The surface that this nanobody covers on the single-stranded DNA-binding protein of Lacticaseibacillus is built mostly from β-strands, with a smaller contribution from loops. It mixes aromatic and aliphatic side chains with serines, threonines and charged groups of both signs.

The target sequence is: MNNVNLIGRIATDVKTGNGVVSSLLAVHRIYHSQDGQDTDFIPLSVFGHQADNFEKMVKKGQMIGIDGSIKTSEYIDKSTGEKKYGWSVALSHFYLLDSGHHDASPKA

The starting binder, a VHH of 115 residues, is: QLQLVESGGGLVQAGGSMRLSCAASRNIADYEVGWHRQAPGKQRELVAKILLDRIYYADSVKGRFTISRDNTKNTVYLQMNSLKVEDTAVYYCAALDLLREPDYWGQGTQVTVSS

Co-folded model of the target and the binder:
């Protein structure tokens, strides 16, 4: 089973490239460490139809909930020639959680 | 593409201080930026890195080195205090977009610590 559920704030501008929409999610830790680190920055990757929605609806600073899965990847470091491993959360669904009230009504 | 230029290296006596600069050709505020070093005959090693407000230091430099950034100048700094002879190396700036862009590297700046 590979299932990830997170609530956090979008920490970077949403970026698009190579068919992927991406950002970092800032997830607050319940207790901060003695090193003063109280936030995890989680890379999000969004594909397909949800990528279009994410790019249109999600902005830096917005609080969202997500569900998805951890996805690993490999690439070659160009300066050293070494294989490196990356990871991200491949997003299945997102939910805008900001409590701001908007008087936006559907318009024709 | 992104270009990185290191500066500030040179010769310094043990116990001294030096500040390295990494100037980027464009905005790197959302990049993970790190300093690496390679001593003669050694493998390149990570010294410090910064992403947003999160900072990491290698154990060998904790308490002596400070990484910082000035996003208005697209520049990341490495303040090196209490320098030791074993800190002698070529220091490289590297930037990584964690959203799966290739790593970008500078050409390096020599730091030599004499006893």
């Amino acid at each position: 089973m590979n299932n990830v559920n997170l609530i956090g704030r979008i920490a970077t501008d949403v970026k698009t490239g190579n068919g992927v929409v991406s950002s970092l999610l800032a997830v607050h830790r319940i207790y901060h460490s003695q090193d003063g680190q109280d936030t995890d920055f989680i890379p999000l990757s969004v594909f397909g139809h949800q990528a279009d929605n994410f790019e249109k609806m999600v902005k830096k600073g917005q609080m969202i909930g997500i569900d998805g899965s951890i996805k690993t990847s490999e690439y070659i470091d160009k300066s050293t020639g070494e294989k490196k491993y990356g990871w991200s959360v491949a997003l299945s669904h997102f939910y805008l959680l900001d409590s701001g009230h908007h008087d936006a009504s559907p318009k024709a | 593409q992104l270009q990185l230029v290191e500066s500030g290296g040179g010769l310094v006596q043990a116990g001294g201080s030096m500040r390295l600069s990494c100037a980027a050709s464009r905005n790197i505020a959302d990049y993970e930026v790190g300093w690496h070093r390679q001593a003669p005959g050694k493998q390149r090693e990570l010294v410090a890195k910064i992403l947003l407000d999160r900072i990491y230091y290698a154990d060998s430099v904790k308490g002596r080195f400070t990484i910082s950034r000035d996003n208005t100048k697209n520049t990341v700094y490495l303040q090196m205090n209490s320098l030791k002879v074993e800190d002698t190396a070529v220091y490289y700036c590297a930037a990584l977009d964690l959203l799966r862009e290739p790593d970008y590297w500078g050409q390096g700046t020599q730091v030599t610590v004499s006893s």

Every binding outcome here rests on the assessment of a predicted interface, so structures and outcomes alike are computed rather than measured. Residues are numbered sequentially along each chain, not by an antibody scheme. All mutations are in the binder, and each variant is compared with its parent, the best design up to that point. The first parent is the starting design, which the model cannot place reliably on the target.

The first variant, D30W, replaces a CDR1 aspartate, whose contacts are unknown, with a large aromatic residue. Per the model, binding moves downward relative to the parent. The variant has no reliable placement either, so the effect of losing the charge cannot be separated from that of adding bulk.

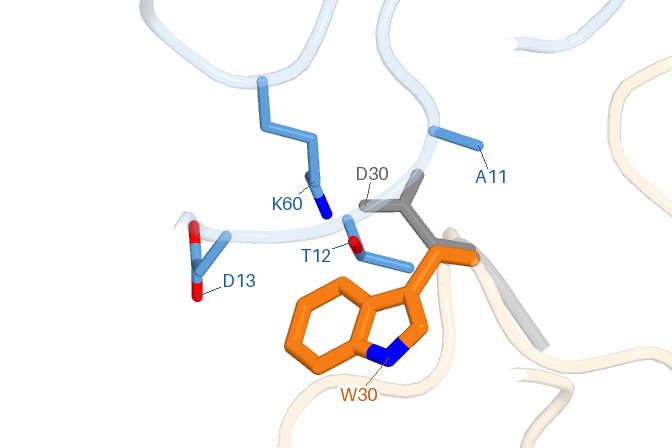
Close-up of D30W with the old binder laid onto the new pose, showing the old side chain in gray, the new one in orange and target A11, T12, D13 and K60 in blue. Each close-up shows one of several predicted models, with close polar atoms joined by dashes; the text counts only contacts that most of the models share.

L99W enlarges a CDR3 leucine that has no assignable partners in the parent. Swapping in tryptophan is predicted to leave a weaker binder. Its position on the target remains uncertain, although the result suggests that more hydrophobic surface is not sufficient here.

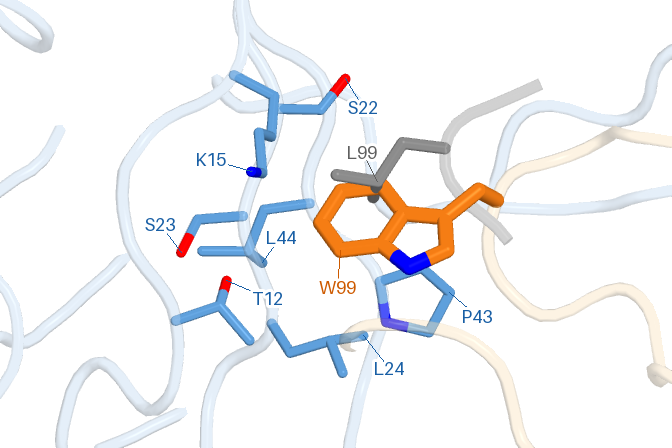
L99W beside target K15, S22, S23, L24 and P43.

R54Q/R100Y removes two arginines, one in CDR2 and one in CDR3, neither with established contacts. One would expect this variant to bind more weakly than the parent. No dependable complex emerges, and the loss cannot be assigned to either mutation alone.

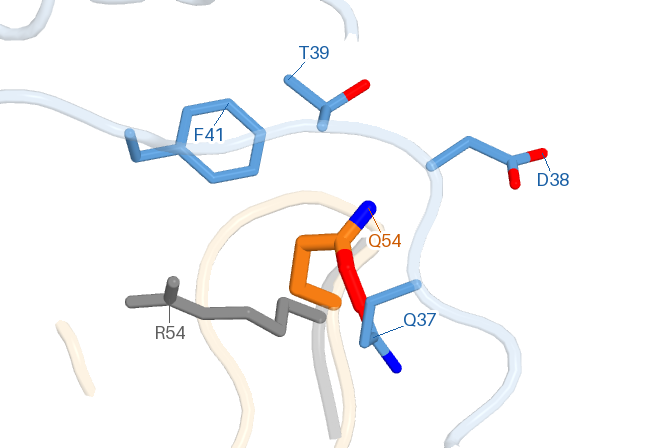
R54Q with target Q37, D38, T39 and F41.

L99Q exchanges the CDR3 leucine, its partners still undefined, for a polar amide. The variant is predicted to keep roughly the affinity of the parent, which stays in place. The model does now settle on a pose, in which Q99 lies against target S22 and S23 and hydrogen bonds to the S23 backbone. That bond may compensate for the loss of hydrophobic character.

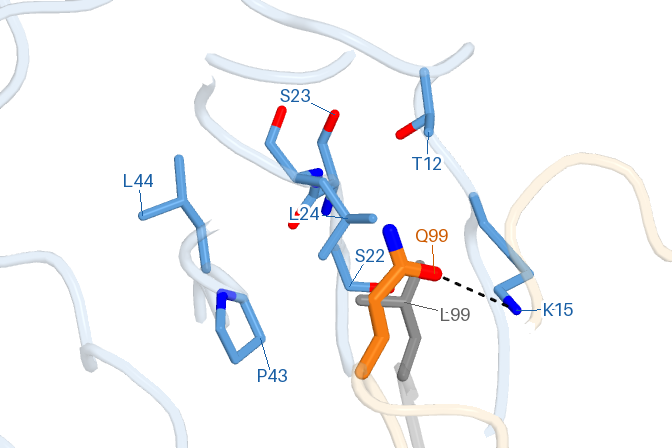
L99Q among target K15, S22, S23, L24 and P43.

L99N puts a shorter amide in place of the same unlocated leucine. Modelled binding falls below that of the parent, and no clear pose results. Asparagine is one methylene shorter than glutamine and may fail to reach the target backbone, though this is only an inference.

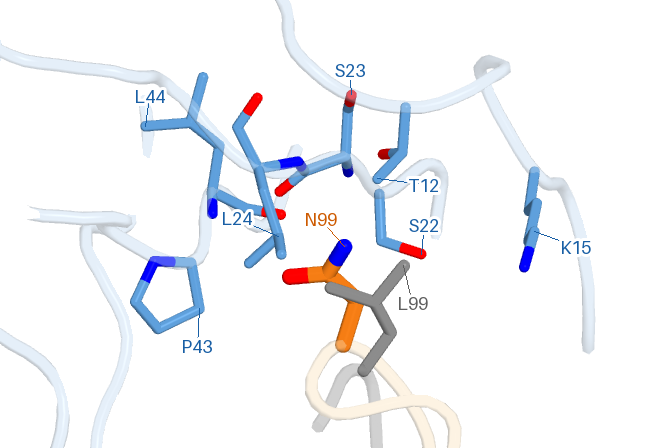
L99N near target S22, S23, L24 and P43.

D103G strips the side chain from a CDR3 aspartate whose surroundings on the target are unresolved. The substitution is computed to make a weaker binder. Glycine could loosen the loop, but there is no trustworthy interface against which to check this.

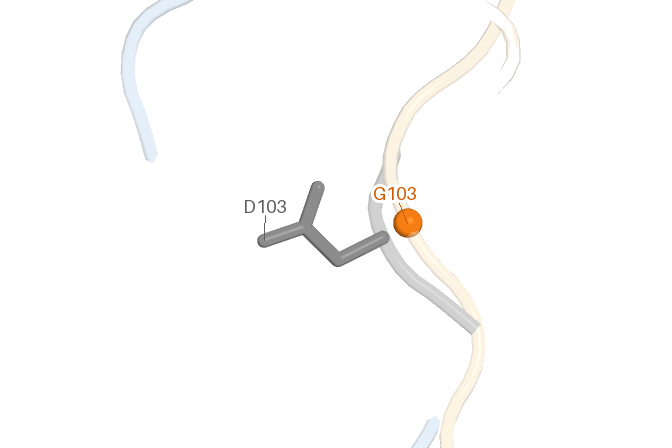
D103G, with the old binder laid onto the new pose and no target residue near enough to draw.

L99H introduces an imidazole ring at the CDR3 leucine, again with no parental contacts for comparison. This variant is expected to bind less tightly, and its placement is uncertain. Taken with L99W, the result suggests that rings suit this position less well than leucine or glutamine.

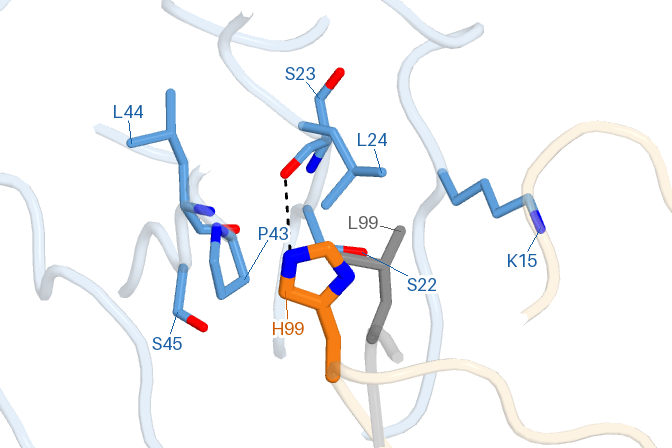
L99H alongside target K15, S22, L24, P43 and S45.

D30N/L51F neutralizes the CDR1 aspartate and makes a CDR2 leucine aromatic, both at sites without known partners. The variant is predicted to lose affinity. It yields no credible pose, and either mutation could be responsible.

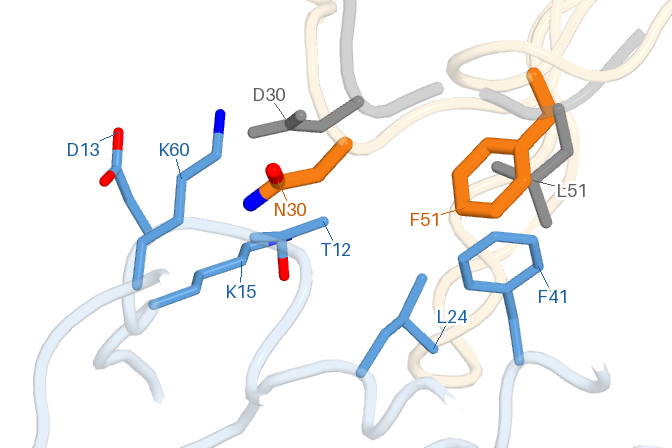
D30N/L51F with target T12, K15, L24 and F41.

R100N shortens and neutralizes the CDR3 arginine, whose contacts are likewise undetermined. According to the model, binding declines, and the starting design remains the parent. No reliable geometry explains the decline, but the length or charge of arginine may be useful here.

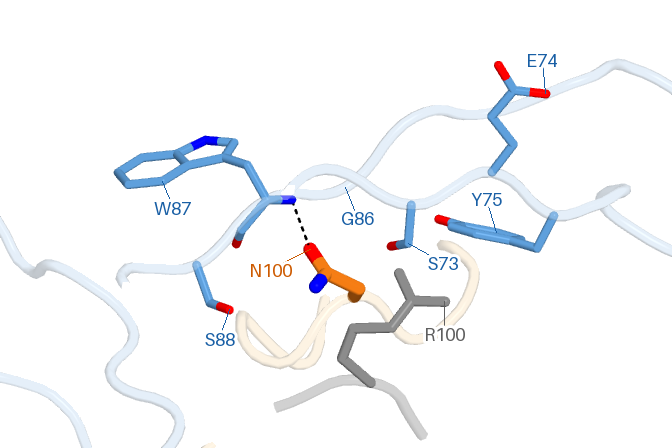
R100N near target S73, Y75, G86 and W87.

R54N makes the same substitution at the CDR2 arginine, which also lacks defined contacts. Swapping in asparagine is predicted to give a stronger binder, and this variant becomes the parent. The complex is now well defined: N54 rests against target Q37 and F41 and forms hydrogen bonds to Q37 and to the backbone of target T39. A compact, neutral amide probably fits this junction of loop and strand better than a long cation.

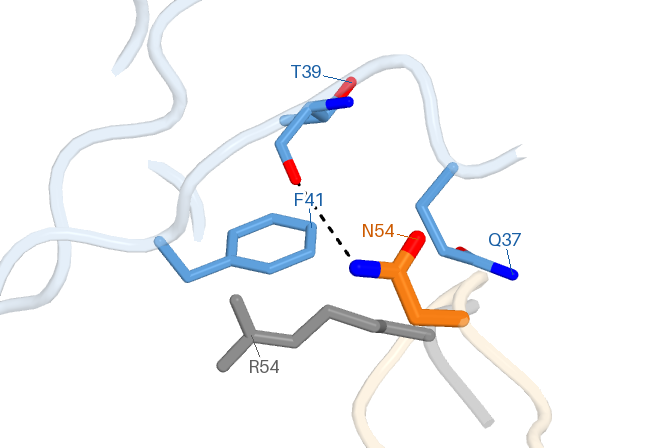
R54N beside target Q37, T39 and F41.

D30T/L51M alters two residues whose roles can now be seen. Binder D30 touches target T12 and forms a salt bridge with target K15, while binder L51 leans on target F41. One would expect the variant to bind far more weakly than the parent, and the defined pose disappears. Threonine cannot keep the salt bridge, and flexible methionine may meet the ring less snugly, but their separate costs are unknown.

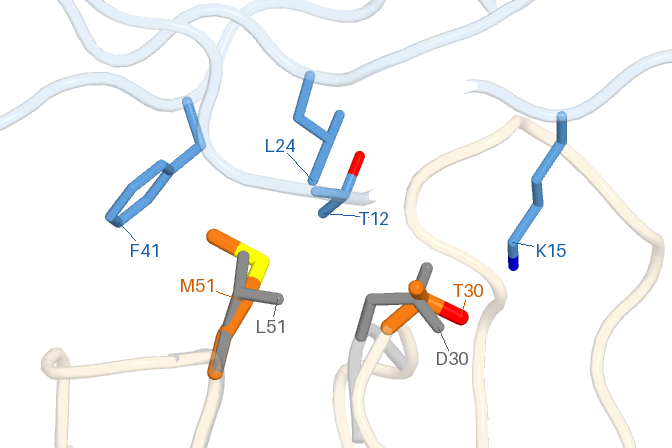
D30T/L51M laid onto the earlier design's pose, with target T12, K15, L24 and F41.

D53T replaces a CDR2 aspartate that makes no consistent contact with the target. The variant is predicted to gain affinity and is carried forward. T53 only grazes target F41, which hardly explains the gain. Removing a charge beside a hydrophobic patch, or steadying the loop with a β-branched residue, may contribute.

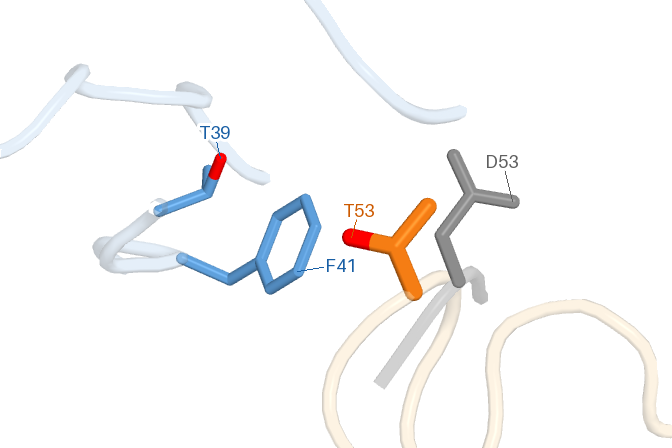
D53T with target T39 and F41.

L51I moves the branch point of the leucine that sits against target F41. Per the model, binding drops relative to the parent. I51 makes only glancing contact with target L24 and F41. Elsewhere, binder E101 loses its hydrogen bond to target S73 and its packing with target Y75, and binder W105 leaves target S79. The shape of leucine thus seems to help seat the whole nanobody.

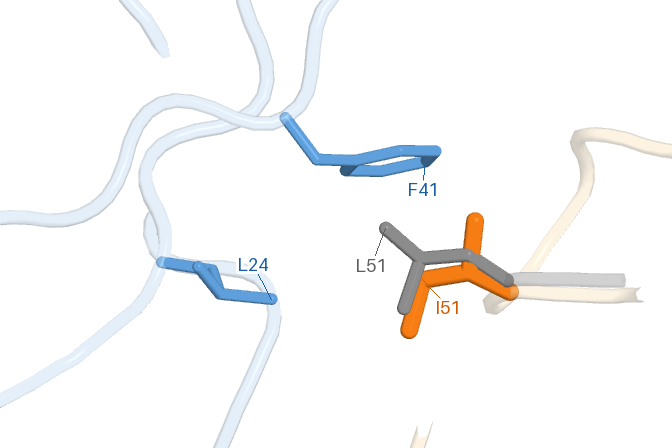
L51I next to target L24 and F41.

I55L/P102E changes a CDR2 isoleucine whose backbone hydrogen bonds to target Q37, together with a CDR3 proline that brushes target Y75. The pair is computed to make a stronger binder, and both mutations enter the parent. L55 keeps the backbone bond, while E102 finds no lasting partner. Binder L96 now packs against target Y75, and binder R100 comes close to the like-charged target K15. A small adjustment of CDR3 may account for the gain, although neither mutation can be credited individually.

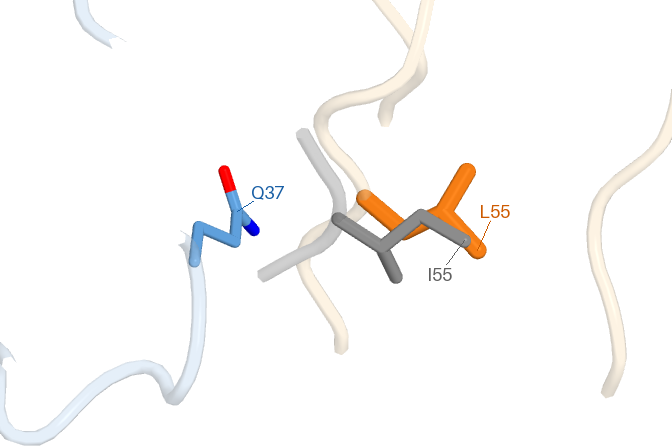
I55L beside target Q37.

N54P/D97Y replaces the asparagine that engages target Q37, T39 and F41, as well as a CDR3 aspartate that forms a salt bridge with target K15. The variant is expected to bind far more weakly, and the model can no longer place it with confidence. Proline lacks the hydrogen-bonding groups of asparagine and constrains the backbone, while tyrosine lacks the charge of aspartate. Either change, or both, could remove an anchor.

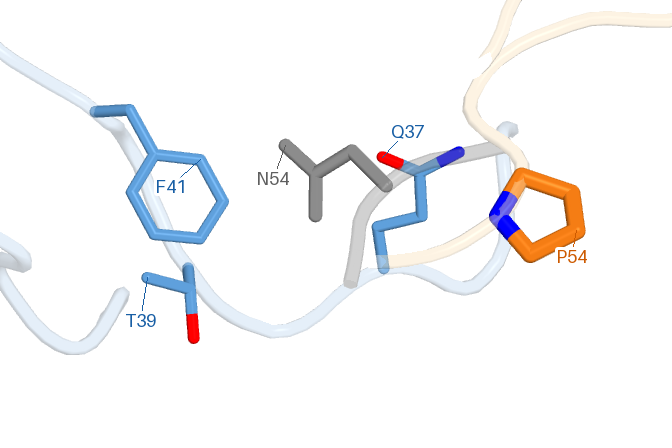
N54P laid onto the earlier design's pose, with target Q37, T39 and F41.

L52I reshapes a CDR2 leucine that touches both target T12 and F41. The variant is predicted to retain about the affinity of the parent and is not adopted. I52 keeps only the F41 contact, and binder D30 moves near the similarly charged target D13. Position 52 appears more tolerant of branching than position 51, perhaps because packing against the ring survives.

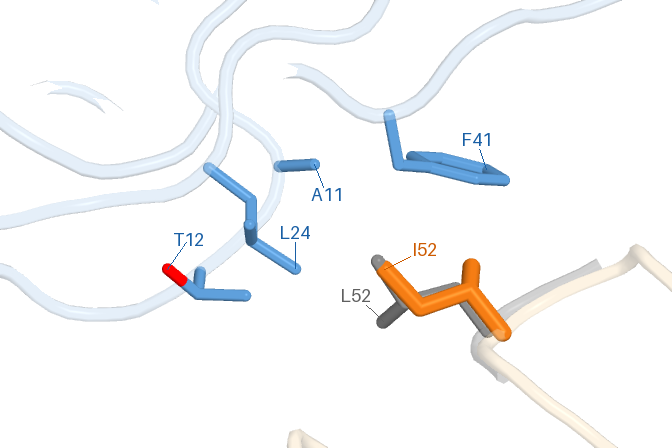
L52I among target A11, T12, L24 and F41.

E101R reverses the charge of a CDR3 glutamate that hydrogen bonds to target S73 and lies against target Y75. Modelled binding moves downward. Yet R101 preserves both interactions and adds packing against target W87 and a hydrogen bond to its backbone. Binder W105 also gains a hydrogen bond to target S79, and the charge of binder R100 no longer sits close to target K15. These contacts do not explain the loss; one possibility is a cost of placing two arginines side by side.

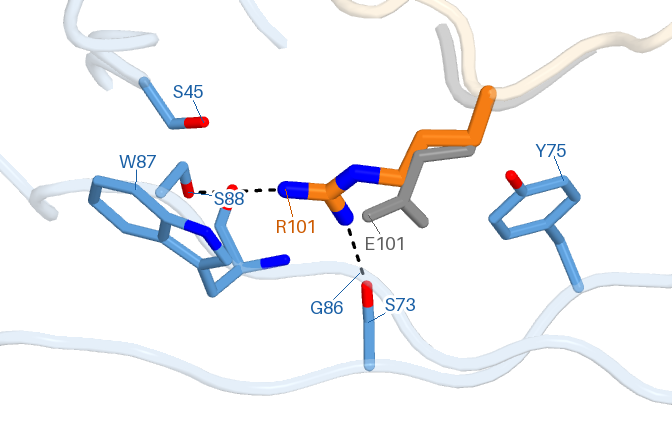
E101R with target S45, S73, Y75 and W87.

D103V replaces an aspartate in mixed surroundings. It forms a salt bridge with target K84 and a hydrogen bond to the backbone of target K78, but it also presses against the negatively charged target D77. Swapping in valine is predicted to strengthen binding, and the variant becomes the parent. V103 gives up both polar bonds and packs against target D77 and K84. Relief of repulsion probably outweighs the lost bonds. The earlier result with glycine, albeit in another background, suggests that retaining a side chain matters too.

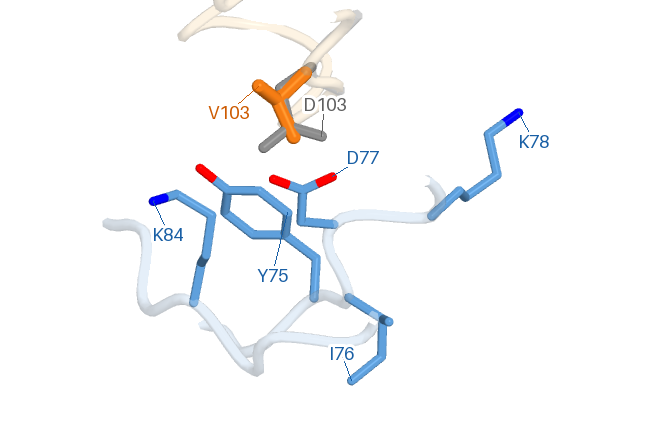
D103V near target Y75, D77, K78 and K84.

N54R/E101Q restores arginine where asparagine meets target Q37, T39 and F41, and neutralizes the glutamate at target S73 and Y75. One would expect weaker binding than with the parent. Q101 keeps the contacts of glutamate. R54 retains both hydrogen bonds and the F41 contact and adds a salt bridge with target D40, but it approaches the positive target R29. Meanwhile, binder L51 loses target F41 and binder L52 loses target T12. Disturbance of CDR2 by arginine would agree with the R54N result, although a contribution from E101Q cannot be excluded.

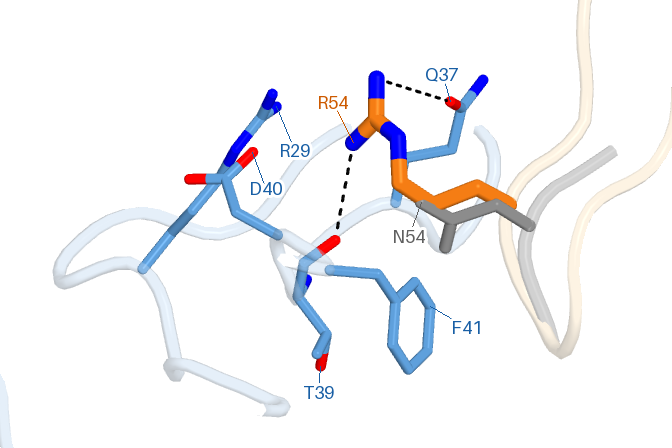
N54R beside target R29, Q37, T39, D40 and F41.

The best design of the series is D53T/R54N/I55L/P102E/D103V, which has a confidently modelled interface and is predicted to bind far better than the starting design.

Its sequence is: QLQLVESGGGLVQAGGSMRLSCAASRNIADYEVGWHRQAPGKQRELVAKILLTNLYYADSVKGRFTISRDNTKNTVYLQMNSLKVEDTAVYYCAALDLLREEVYWGQGTQVTVSS

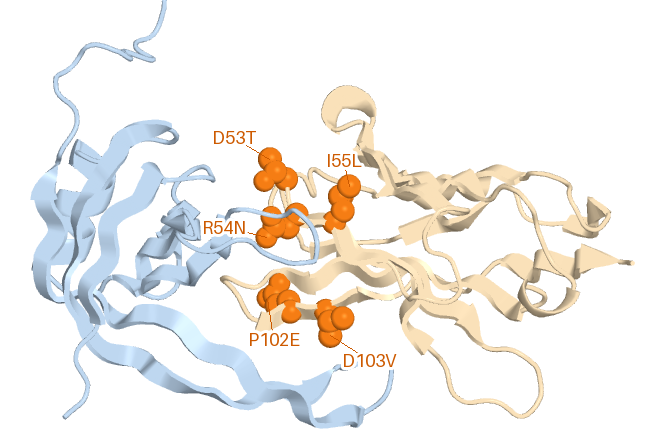
The whole final complex, with the target in pale blue, the binder in pale orange and the side chains that differ from the start as orange spheres.

The predictions favor a binder that gathers CDR2 around target F41. Leucine is preferred at position 51, leucine or isoleucine serves at 52, and threonine does better than aspartate at 53. Position 54 is best filled by asparagine, a short amide that bonds to target Q37 and the T39 backbone, while the backbone of binder residue 55 adds another bond to Q37. Target K15 is met by two binder carboxylates, D30 and D97. Beside them, the aliphatic binder L99 lies against target K15, S22, S23, L24 and P43, and binder R100 bonds to the backbone of target T16 despite the nearby positive charge.

In the rest of the interface, the favored design covers target Y75 with L96 and E101, the latter also bonding to target S73. A small hydrophobic residue at 103 faces target D77 and K84, and binder framework residue W105 hydrogen bonds to D77.

The predictions disfavor rings or asparagine at 99, isoleucine at 51, arginine at 54 or 101, asparagine at 100, and aspartate or glycine at 103. They also argue against proline at 54 and against removing the acids at 30 and 97, though that evidence comes largely from paired mutations. Throughout, suitable shape and compatible charge appear to be better guides to predicted affinity than the mere addition of contacts.